Client: The target is the S4 RNA-binding domain of tyrosine--tRNA ligase from Listeria welshimeri serovar 6b.

Target sequence: VNLVDWLVSLGIEPSKRQAREDVTNGAIYINGERQQNVEKVIDASDRIENKFTIVRRGKKKYFLVSY

Starting antibody Fv: VH: QVQLVQSGAEVKKPGSSVKVSCKASGGSAIIGLDHWVRQAPGQGLEYLGTIIADFGVINYNEKFKGRVTITADKSTSTAYMELSSLRSEDTAVYYCARLVLSRGGVLRLYWGQGTMVTVSS VL: DVVMTQSPLSLPVTLGQPASISCRSSQSLVSKKGNSALFWFQQRPGQSPRRLIYKGSNRDSGVPDRFSGSGSGTDFTLKISRVEAEDVGVYYCMQASGSPNTFGQGTKLEIK

In silico complex, binder last:
Amino acid sequence: VNLVDWLVSLGIEPSKRQAREDVTNGAIYINGERQQNVEKVIDASDRIENKFTIVRRGKKKYFLVSY
Amino acid sequence: QVQLVQSGAEVKKPGSSVKVSCKASGGSAIIGLDHWVRQAPGQGLEYLGTIIADFGVINYNEKFKGRVTITADKSTSTAYMELSSLRSEDTAVYYCARLVLSRGGVLRLYWGQGTMVTVSS
Amino acid sequence: DVVMTQSPLSLPVTLGQPASISCRSSQSLVSKKGNSALFWFQQRPGQSPRRLIYKGSNRDSGVPDRFSGSGSGTDFTLKISRVEAEDVGVYYCMQASGSPNTFGQGTKLEIK
Repeated sequence: VNLVDWLVSLGIEPSKRQAREDVTNGAIYINGERQQNVEKVIDASDRIENKFTIVRRGKKKYFLVSY
Repeated sequence: QVQLVQSGAEVKKPGSSVKVSCKASGGSAIIGLDHWVRQAPGQGLEYLGTIIADFGVINYNEKFKGRVTITADKSTSTAYMELSSLRSEDTAVYYCARLVLSRGGVLRLYWGQGTMVTVSS
Repeated sequence: DVVMTQSPLSLPVTLGQPASISCRSSQSLVSKKGNSALFWFQQRPGQSPRRLIYKGSNRDSGVPDRFSGSGSGTDFTLKISRVEAEDVGVYYCMQASGSPNTFGQGTKLEIK
């Protein structure tokens, strides 16, 4: 799943446009690592113990994604 | 700068339980993932489970589900691992490891000093 | 469970020379651009483990650049370009792609 589509589908981002902007500007962190590639595909390497991903948007908003 | 201090060594009889604590001090963390790993004498590492206290989420290695209970107390920055129905095969050093996410997005892994648990009759 | 197999299990090395440790997984740990769910840990004598490499090839904070990780799929390598005395210890690979996380059996690095 594409990172931008993934963020929107989870409700972390309100739209694809906003998601692209936030990724490009470096506001999106996956498991503590900044992600600026809008073409990134979310896969198993983005999971902690194959069960979790922690997403940060901006400075203060944290989301736990469970699989 | 974060330090993890574990509770002291324990000698236990088969069939009993042990609860190992792991207290964090120093530094500041927004989210912590507390992992538990053990190492039998002369052996390699074995994963037990993880707690993400901020989200109330716990993941156990299925091998130990039913005997291991992992909890945390956020007010004291302390994680706990309890292993019940102890057997001699559970003799090991038990480690906590905390993956710390700070407000700045820094992701660091810290280890406790280990707690020797000896199970003997 | 995903089985992680290390070789060699014992690795005597002369100071200043390179060292190489292999880790093979029973299942592919494939991810894009070599960012595999594969980790390397060092355990010095009498100490707790320390993470060296995360996601196949990324050095953890404070890890000297003489350590490097590479590989993809089922085959991964940890290299030390110039072994120093403080590198003595046991090295473990770990996968986090399958559940549960599993470790290799360890490689004991010793100075000749």

Consultant: All structures and binding outcomes here are computed predictions, with no experiments behind them.

Client: I number each chain sequentially, marking the antibody's heavy and light chains H: and L: and leaving target residues unprefixed. The first step pairs H:p.His35Asn with H:p.Leu101Thr. H:His35 in CDR-H1 hydrogen-bonds to Glu49, and H:Leu101 in CDR-H3 rests against Ile54. What happens?

Consultant: The variant is expected to be a far weaker binder, so the starting design stays. It cannot be placed reliably on the target, which leaves no new contacts to read. The shorter side chains may give up both a hydrogen bond and hydrophobic packing, but their effects cannot be separated.

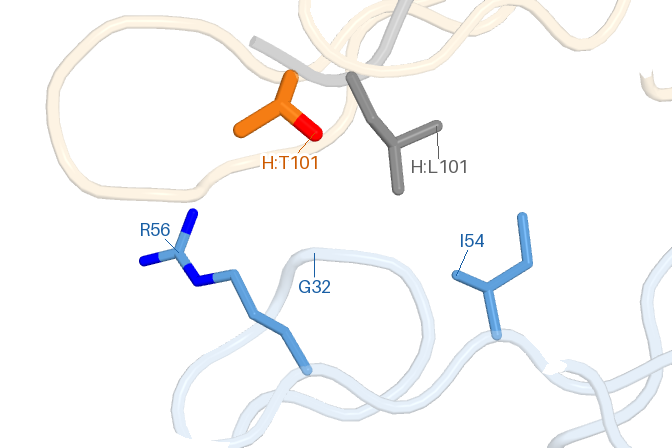
H:p.Leu101Thr is shown with the old side chain in gray, the new one in orange, and target residues Gly32, Ile54 and Arg56 in blue. Only one of the repeated predictions is pictured each time, with dashes for its possible hydrogen bonds; the text counts only contacts that most of the models share.

Client: What about L:p.Ser31Leu? This CDR-L1 serine has no consistent contact with the target.

Consultant: It is predicted to strengthen binding and gives the best design so far. The leucine reaches Ala44, probably adding a small hydrophobic contact where serine is too short and polar to offer one.

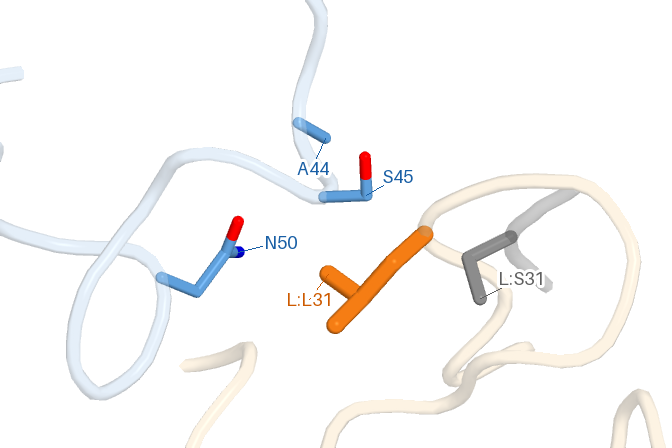
L:p.Ser31Leu appears near target Ala44, Ser45 and Asn50, with the old binder overlaid on the new pose.

Client: With L:Leu31 now against Ala44, how does L:p.Leu31Trp fare?

Consultant: It underperforms in silico, so leucine stays. Tryptophan also lies against Ala44, and the contacts alone do not explain the drop. A medium-sized aliphatic side chain may fit here more easily than a broad, rigid ring system.

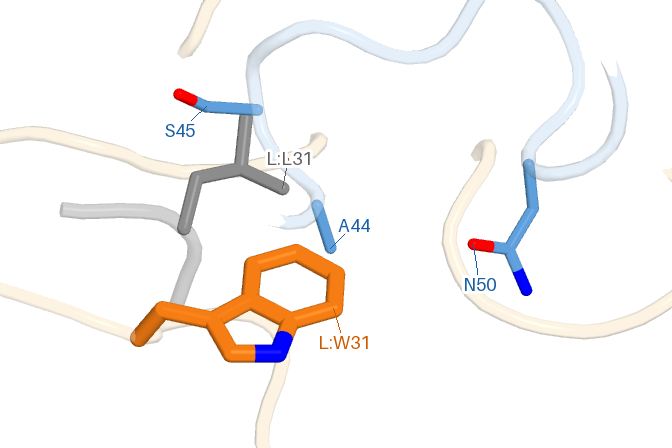
L:p.Leu31Trp appears near target Ala44, Ser45 and Asn50, with the old binder overlaid on the new pose.

Client: Next come H:p.Leu33Phe and L:p.Ser97Tyr together. H:Leu33 in CDR-H1 touches Phe52, while L:Ser97 in CDR-L3 hydrogen-bonds through its backbone to Asn50.

Consultant: This variant is expected to be a stronger binder, and both substitutions carry forward. H:Phe33 spans Ile48, Phe52 and Ile54, L:Tyr97 keeps the backbone bond, and the backbone of L:Ala96 gains one to Lys51. A ring plausibly covers that hydrophobic patch more fully than leucine, although neither substitution can take sole credit.

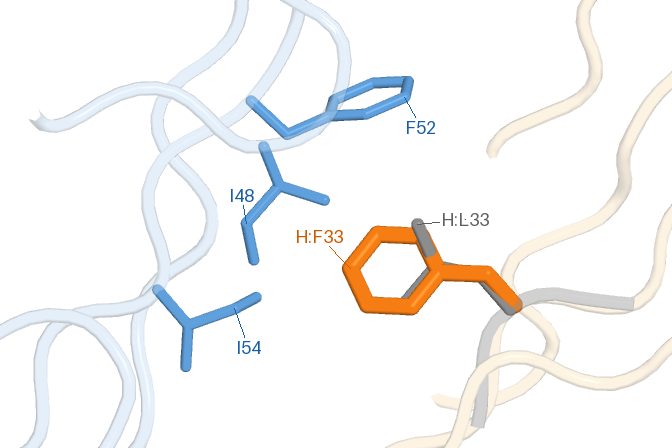
H:p.Leu33Phe is shown with target Ile48, Phe52 and Ile54.

Client: In that design, H:Val57 in CDR-H2 sits against Leu64. What does H:p.Val57His do?

Consultant: It outperforms in silico and is kept. Histidine contacts Phe52 as well as Leu64, suggesting that a flat ring bridges these two strand residues better. Elsewhere, H:Leu99 replaces L:Ala96 against Glu49, and the backbone hydrogen bond to Asn50 passes from L:Tyr97 to L:Ala96.

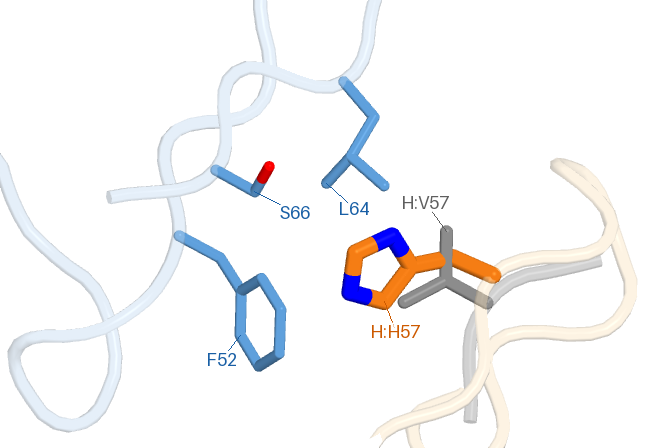
H:p.Val57His is shown with target Phe52, Leu64 and Ser66.

Client: L:Phe39 in CDR-L1 only grazes Glu49. How about L:p.Phe39Arg?

Consultant: That is predicted to weaken binding, so phenylalanine remains. Arginine lies against Glu49 but forms no salt bridge. Meanwhile, L:Lys55 loses its hydrogen bond to the Ser45 backbone, and L:Ala96 loses its bond to Asn50. Accommodating the long, charged side chain seems to cost more than it returns.

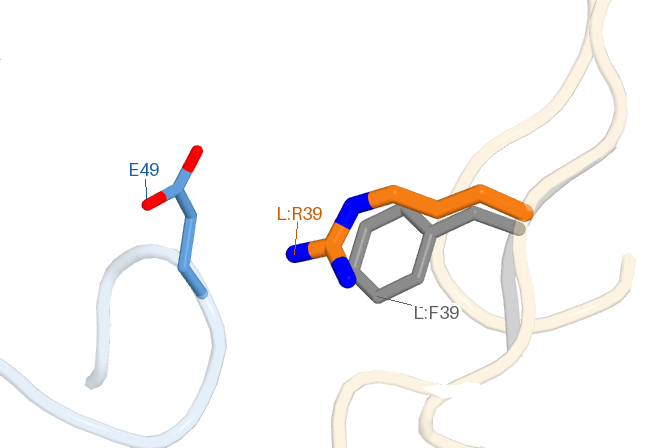
L:p.Phe39Arg is shown beside target Glu49.

Client: Another step combines H:p.His57Asp and H:p.Leu99Thr. The histidine touches Phe52 and Leu64, and the CDR-H3 leucine touches Glu49.

Consultant: The pair underperforms in silico by a wide margin and is dropped. H:Asp57 retains only Leu64, and H:Thr99 has no stable contact. L:Ala96 regains Glu49 but loses its Asn50 bond, the H:His35 bond to Glu49 disappears, and H:Phe55 leaves Ile54. A carboxylate beside hydrophobic residues is probably costly, and the shorter threonine may also loosen the packing around Glu49.

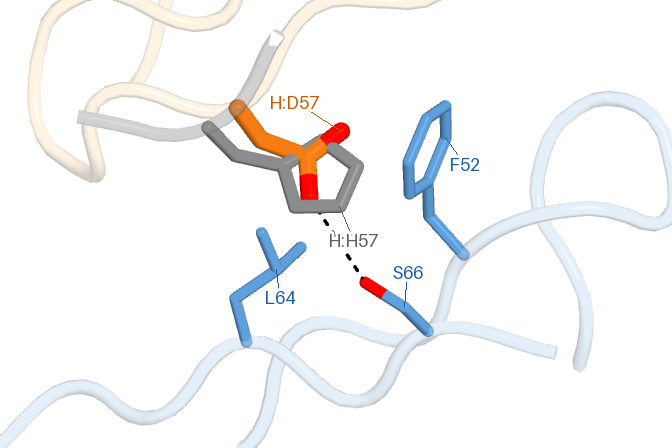
H:p.His57Asp is drawn with target Phe52, Leu64 and Ser66.

Client: What about two methionines, H:p.Phe33Met and H:p.His57Met? At present H:Phe33 covers Ile48, Phe52 and Ile54, and H:His57 covers Phe52 and Leu64.

Consultant: The result is expected to be a weaker binder, so both rings stay. H:Met57 keeps the same partners, but H:Met33 misses Ile54, as does H:Phe55. Packing against Glu49 shifts from H:Leu99 to H:His35 and L:Ala96, and the Asn50 bond returns to L:Tyr97. Flexible chains may cover these strands less well than rings, though either substitution could be responsible.

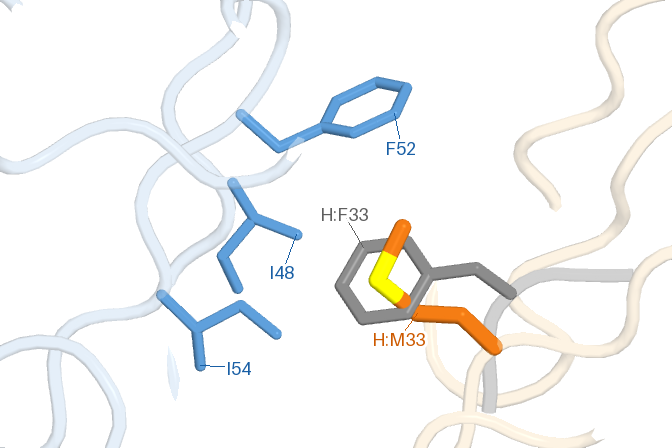
H:p.Phe33Met is drawn with target Ile48, Phe52 and Ile54.

Client: H:Ile52 in CDR-H2 contacts the target's Phe52 and Leu64. What follows from H:p.Ile52Tyr?

Consultant: It is predicted to weaken binding greatly, and isoleucine is retained. Tyrosine holds on to Phe52 alone, and its neighbours suffer too: H:Phe33 loses Phe52, H:Phe55 loses Ile54, and H:His57 loses Leu64. The likely cause is crowding, with one bulky ring lifting the surrounding cluster out of place.

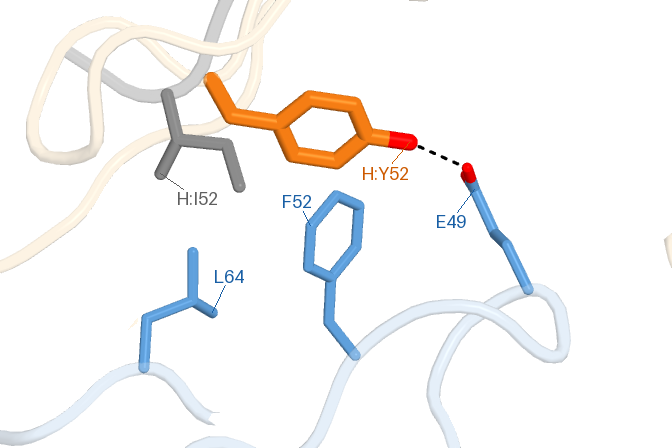
H:p.Ile52Tyr is shown with target Glu49, Phe52 and Leu64.

Client: And L:p.Tyr97Phe? In the best design so far, that tyrosine just brushes Asn50.

Consultant: Predicted binding is about the same, and tyrosine stays. Phenylalanine makes the same faint contact, which suggests that the hydroxyl contributes little.

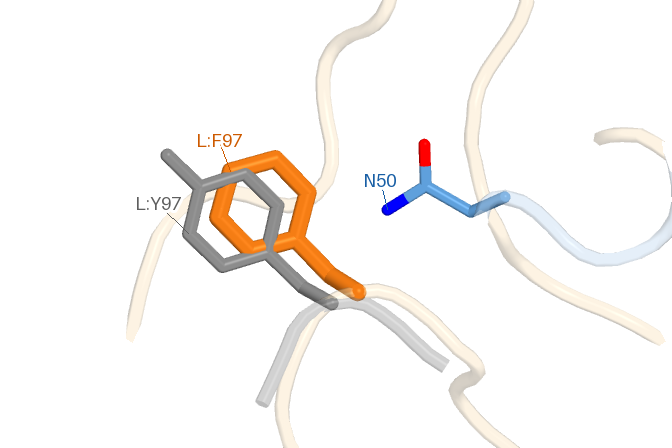
L:p.Tyr97Phe is shown beside target Asn50.

Client: Now take H:p.Leu99Lys with L:p.Tyr97Leu. H:Leu99 rests against Glu49, and L:Tyr97 has its marginal contact with Asn50.

Consultant: This one is expected to be a much weaker binder, and neither substitution is kept. The lysine forms a salt bridge with Glu49, and L:Leu97 settles against Asn50. However, L:Ala96, now touching Glu49, loses its backbone hydrogen bonds to Asn50 and Lys51. The salt bridge may not repay those losses and the cost of stripping water from lysine, but the share of each substitution is unknown.

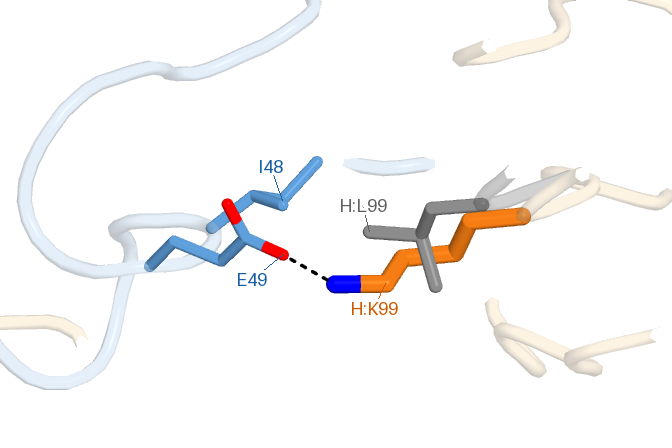
H:p.Leu99Lys is shown with target Ile48 and Glu49.

Client: How do L:p.Ala37Gly and L:p.Ala96Glu do together? L:Ala37 in CDR-L1 touches Asn50, and L:Ala96 makes those backbone bonds to Asn50 and Lys51.

Consultant: They underperform in silico, so both alanines remain. Glycine has no lasting contact, while the glutamate loses the backbone bonds and sits against Glu49. Repulsion between the two acids is a plausible cause, and so is the loss of the methyl group that meets Asn50.

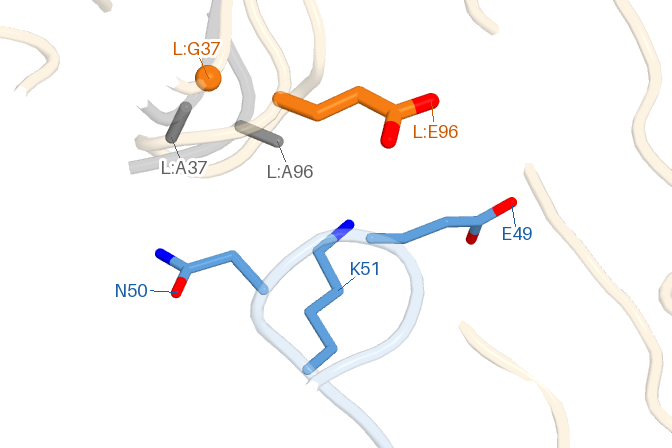
L:p.Ala96Glu and L:p.Ala37Gly are shown with target Glu49, Asn50 and Lys51.

Client: Consider H:p.Phe55His plus H:p.Gly105Ser. H:Phe55 in CDR-H2 lies across Ile54, Tyr62, Phe63 and Leu64, whereas H:Gly105 in CDR-H3 skims Asn31, Gly32 and Glu33.

Consultant: Together they are predicted to weaken binding sharply, and both are set aside. No dependable bound structure emerges, so any explanation is tentative. Histidine may be too polar for that hydrophobic surface, or serine may restrict a loop shape that glycine allows.

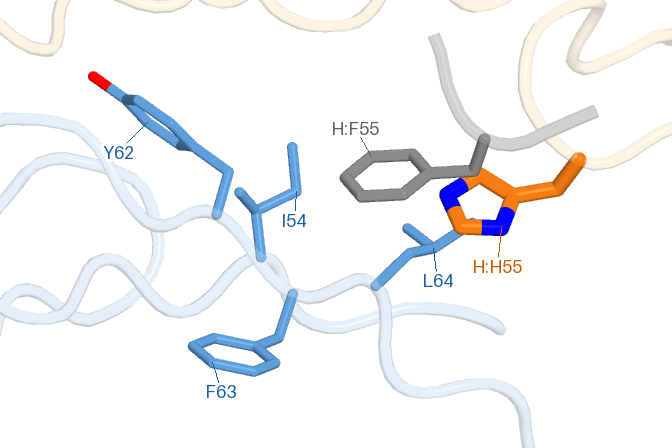
H:p.Phe55His is drawn with target Ile54, Tyr62, Phe63 and Leu64.

Client: What about the adjacent glycine, with H:p.Gly104Ser? It lightly touches Gly32 and Glu33.

Consultant: The variant performs about equally in silico, leaving the best design so far unchanged. Serine only brushes Gly32. H:Arg103 gains contact with Arg56 and a hydrogen bond to the Lys59 backbone, with no evident net benefit, perhaps because the two arginines repel each other.

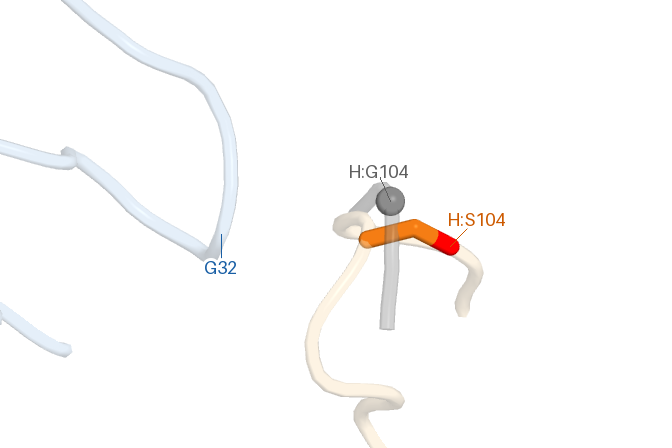
H:p.Gly104Ser is shown beside target Gly32.

Client: Suppose H:p.Gly104Ser comes with H:p.His57Tyr. The glycine again skims Gly32 and Glu33, and the histidine contacts Phe52 and Leu64.

Consultant: That combination outperforms in silico, and both substitutions carry forward. Tyrosine keeps Phe52 and Leu64 and extends to Ser66. H:Ser104 still just grazes Gly32, the new H:Arg103 contacts recur, and H:His35 now also presses against Glu49. Because the serine alone makes little difference, the tyrosine probably drives the gain through its longer reach across the strands.

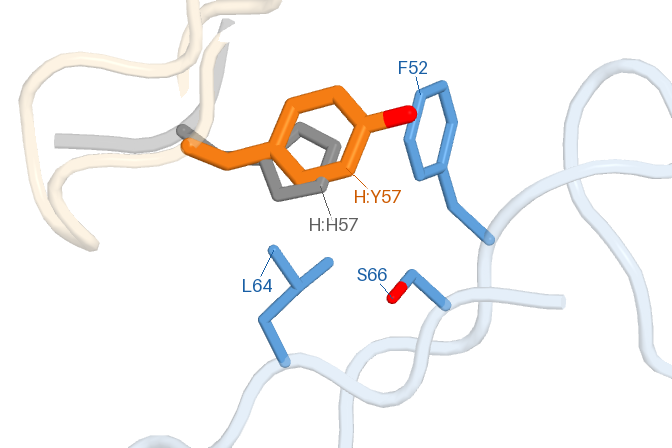
H:p.His57Tyr is shown with target Phe52, Leu64 and Ser66.

Client: From there, what about H:p.Ile52Phe with L:p.Lys55Asn? H:Ile52 touches Phe52 and Leu64, and L:Lys55 in CDR-L2 hydrogen-bonds to the backbones of Ser45 and Arg47.

Consultant: The variant is expected to be a far weaker binder and is not kept. H:Phe52 contacts Ile54 and Leu64 but leaves the target's Phe52, while H:Ile31 and H:Phe55 both lose Ile54. L:Asn55 scarcely reaches Arg47, and H:His35 loses its packing against Glu49, although L:Lys33 gains some against Asp43. The ring probably crowds its neighbours, as tyrosine seems to at that position, and asparagine looks too short to replace lysine's bonds. Either or both could explain the drop.

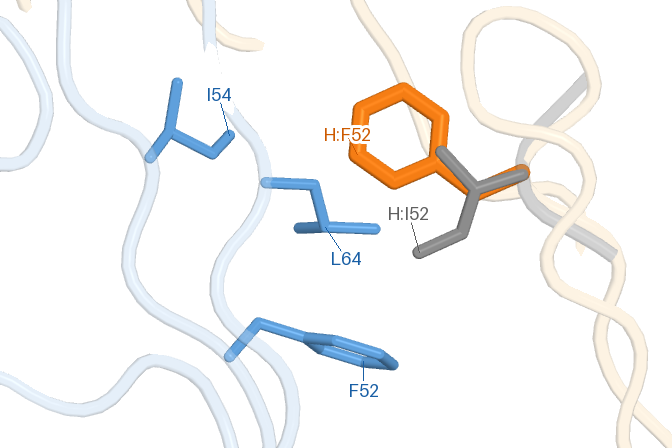
H:p.Ile52Phe is shown with target Phe52, Ile54 and Leu64.

Client: Which design is best overall?

Consultant: It is the one carrying H:p.Leu33Phe, H:p.Val57Tyr, H:p.Gly104Ser, L:p.Ser31Leu and L:p.Ser97Tyr. It is expected to be a far stronger binder than the start, and its interface is predicted with confidence.

Its sequence: VH: QVQLVQSGAEVKKPGSSVKVSCKASGGSAIIGFDHWVRQAPGQGLEYLGTIIADFGYINYNEKFKGRVTITADKSTSTAYMELSSLRSEDTAVYYCARLVLSRSGVLRLYWGQGTMVTVSS VL: DVVMTQSPLSLPVTLGQPASISCRSSQSLVLKKGNSALFWFQQRPGQSPRRLIYKGSNRDSGVPDRFSGSGSGTDFTLKISRVEAEDVGVYYCMQAYGSPNTFGQGTKLEIK

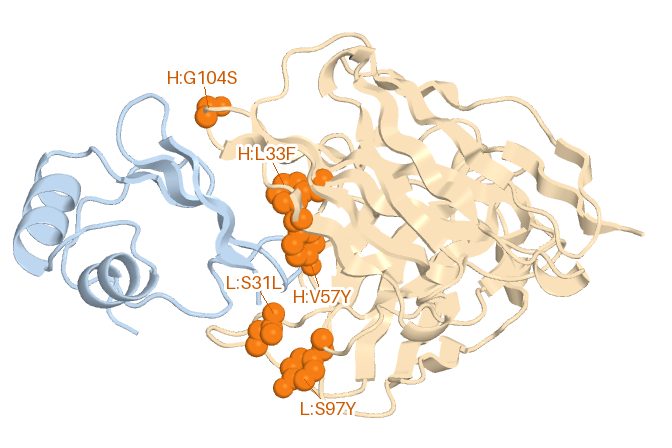
The whole final complex is shown with the target in pale blue, the binder in pale orange, and side chains that differ from the start as orange spheres.

Client: So what does this target want from a binder?

Consultant: The predictions favor broad hydrophobic coverage of the strand residues Phe52, Ile54, Tyr62, Phe63 and Leu64, along with nearby Ile48. The aromatic rings of H:Phe33, H:Phe55 and H:Tyr57 supply much of it, around a compact, branched H:Ile52. Aliphatic H:Ile30, H:Ile31, H:Leu101 and H:Leu107 complete the cover.

Along the loop from Asp43 to Lys51, they favor preserving hydrogen bonds: H:His35 to Glu49, the long L:Lys55 to the Ser45 and Arg47 backbones, and the backbone of the small L:Ala96 to Asn50 and Lys51. Medium-sized hydrophobic side chains suit the spaces alongside, with L:Leu31 against Ala44 and H:Leu99 against Glu49. There is some latitude at L:97, between tyrosine and phenylalanine, and at H:104, between glycine and serine.

The predictions argue against an aromatic ring at H:52, tryptophan at L:31 and arginine at L:39. With less certainty, since the substitutions come in pairs, they also disfavor giving up the heavy chain's contact rings, shortening the hydrogen-bonding side chains, or adding other charges of either sign beside Glu49. In these models, a new contact tends to help only when the surrounding ones largely survive.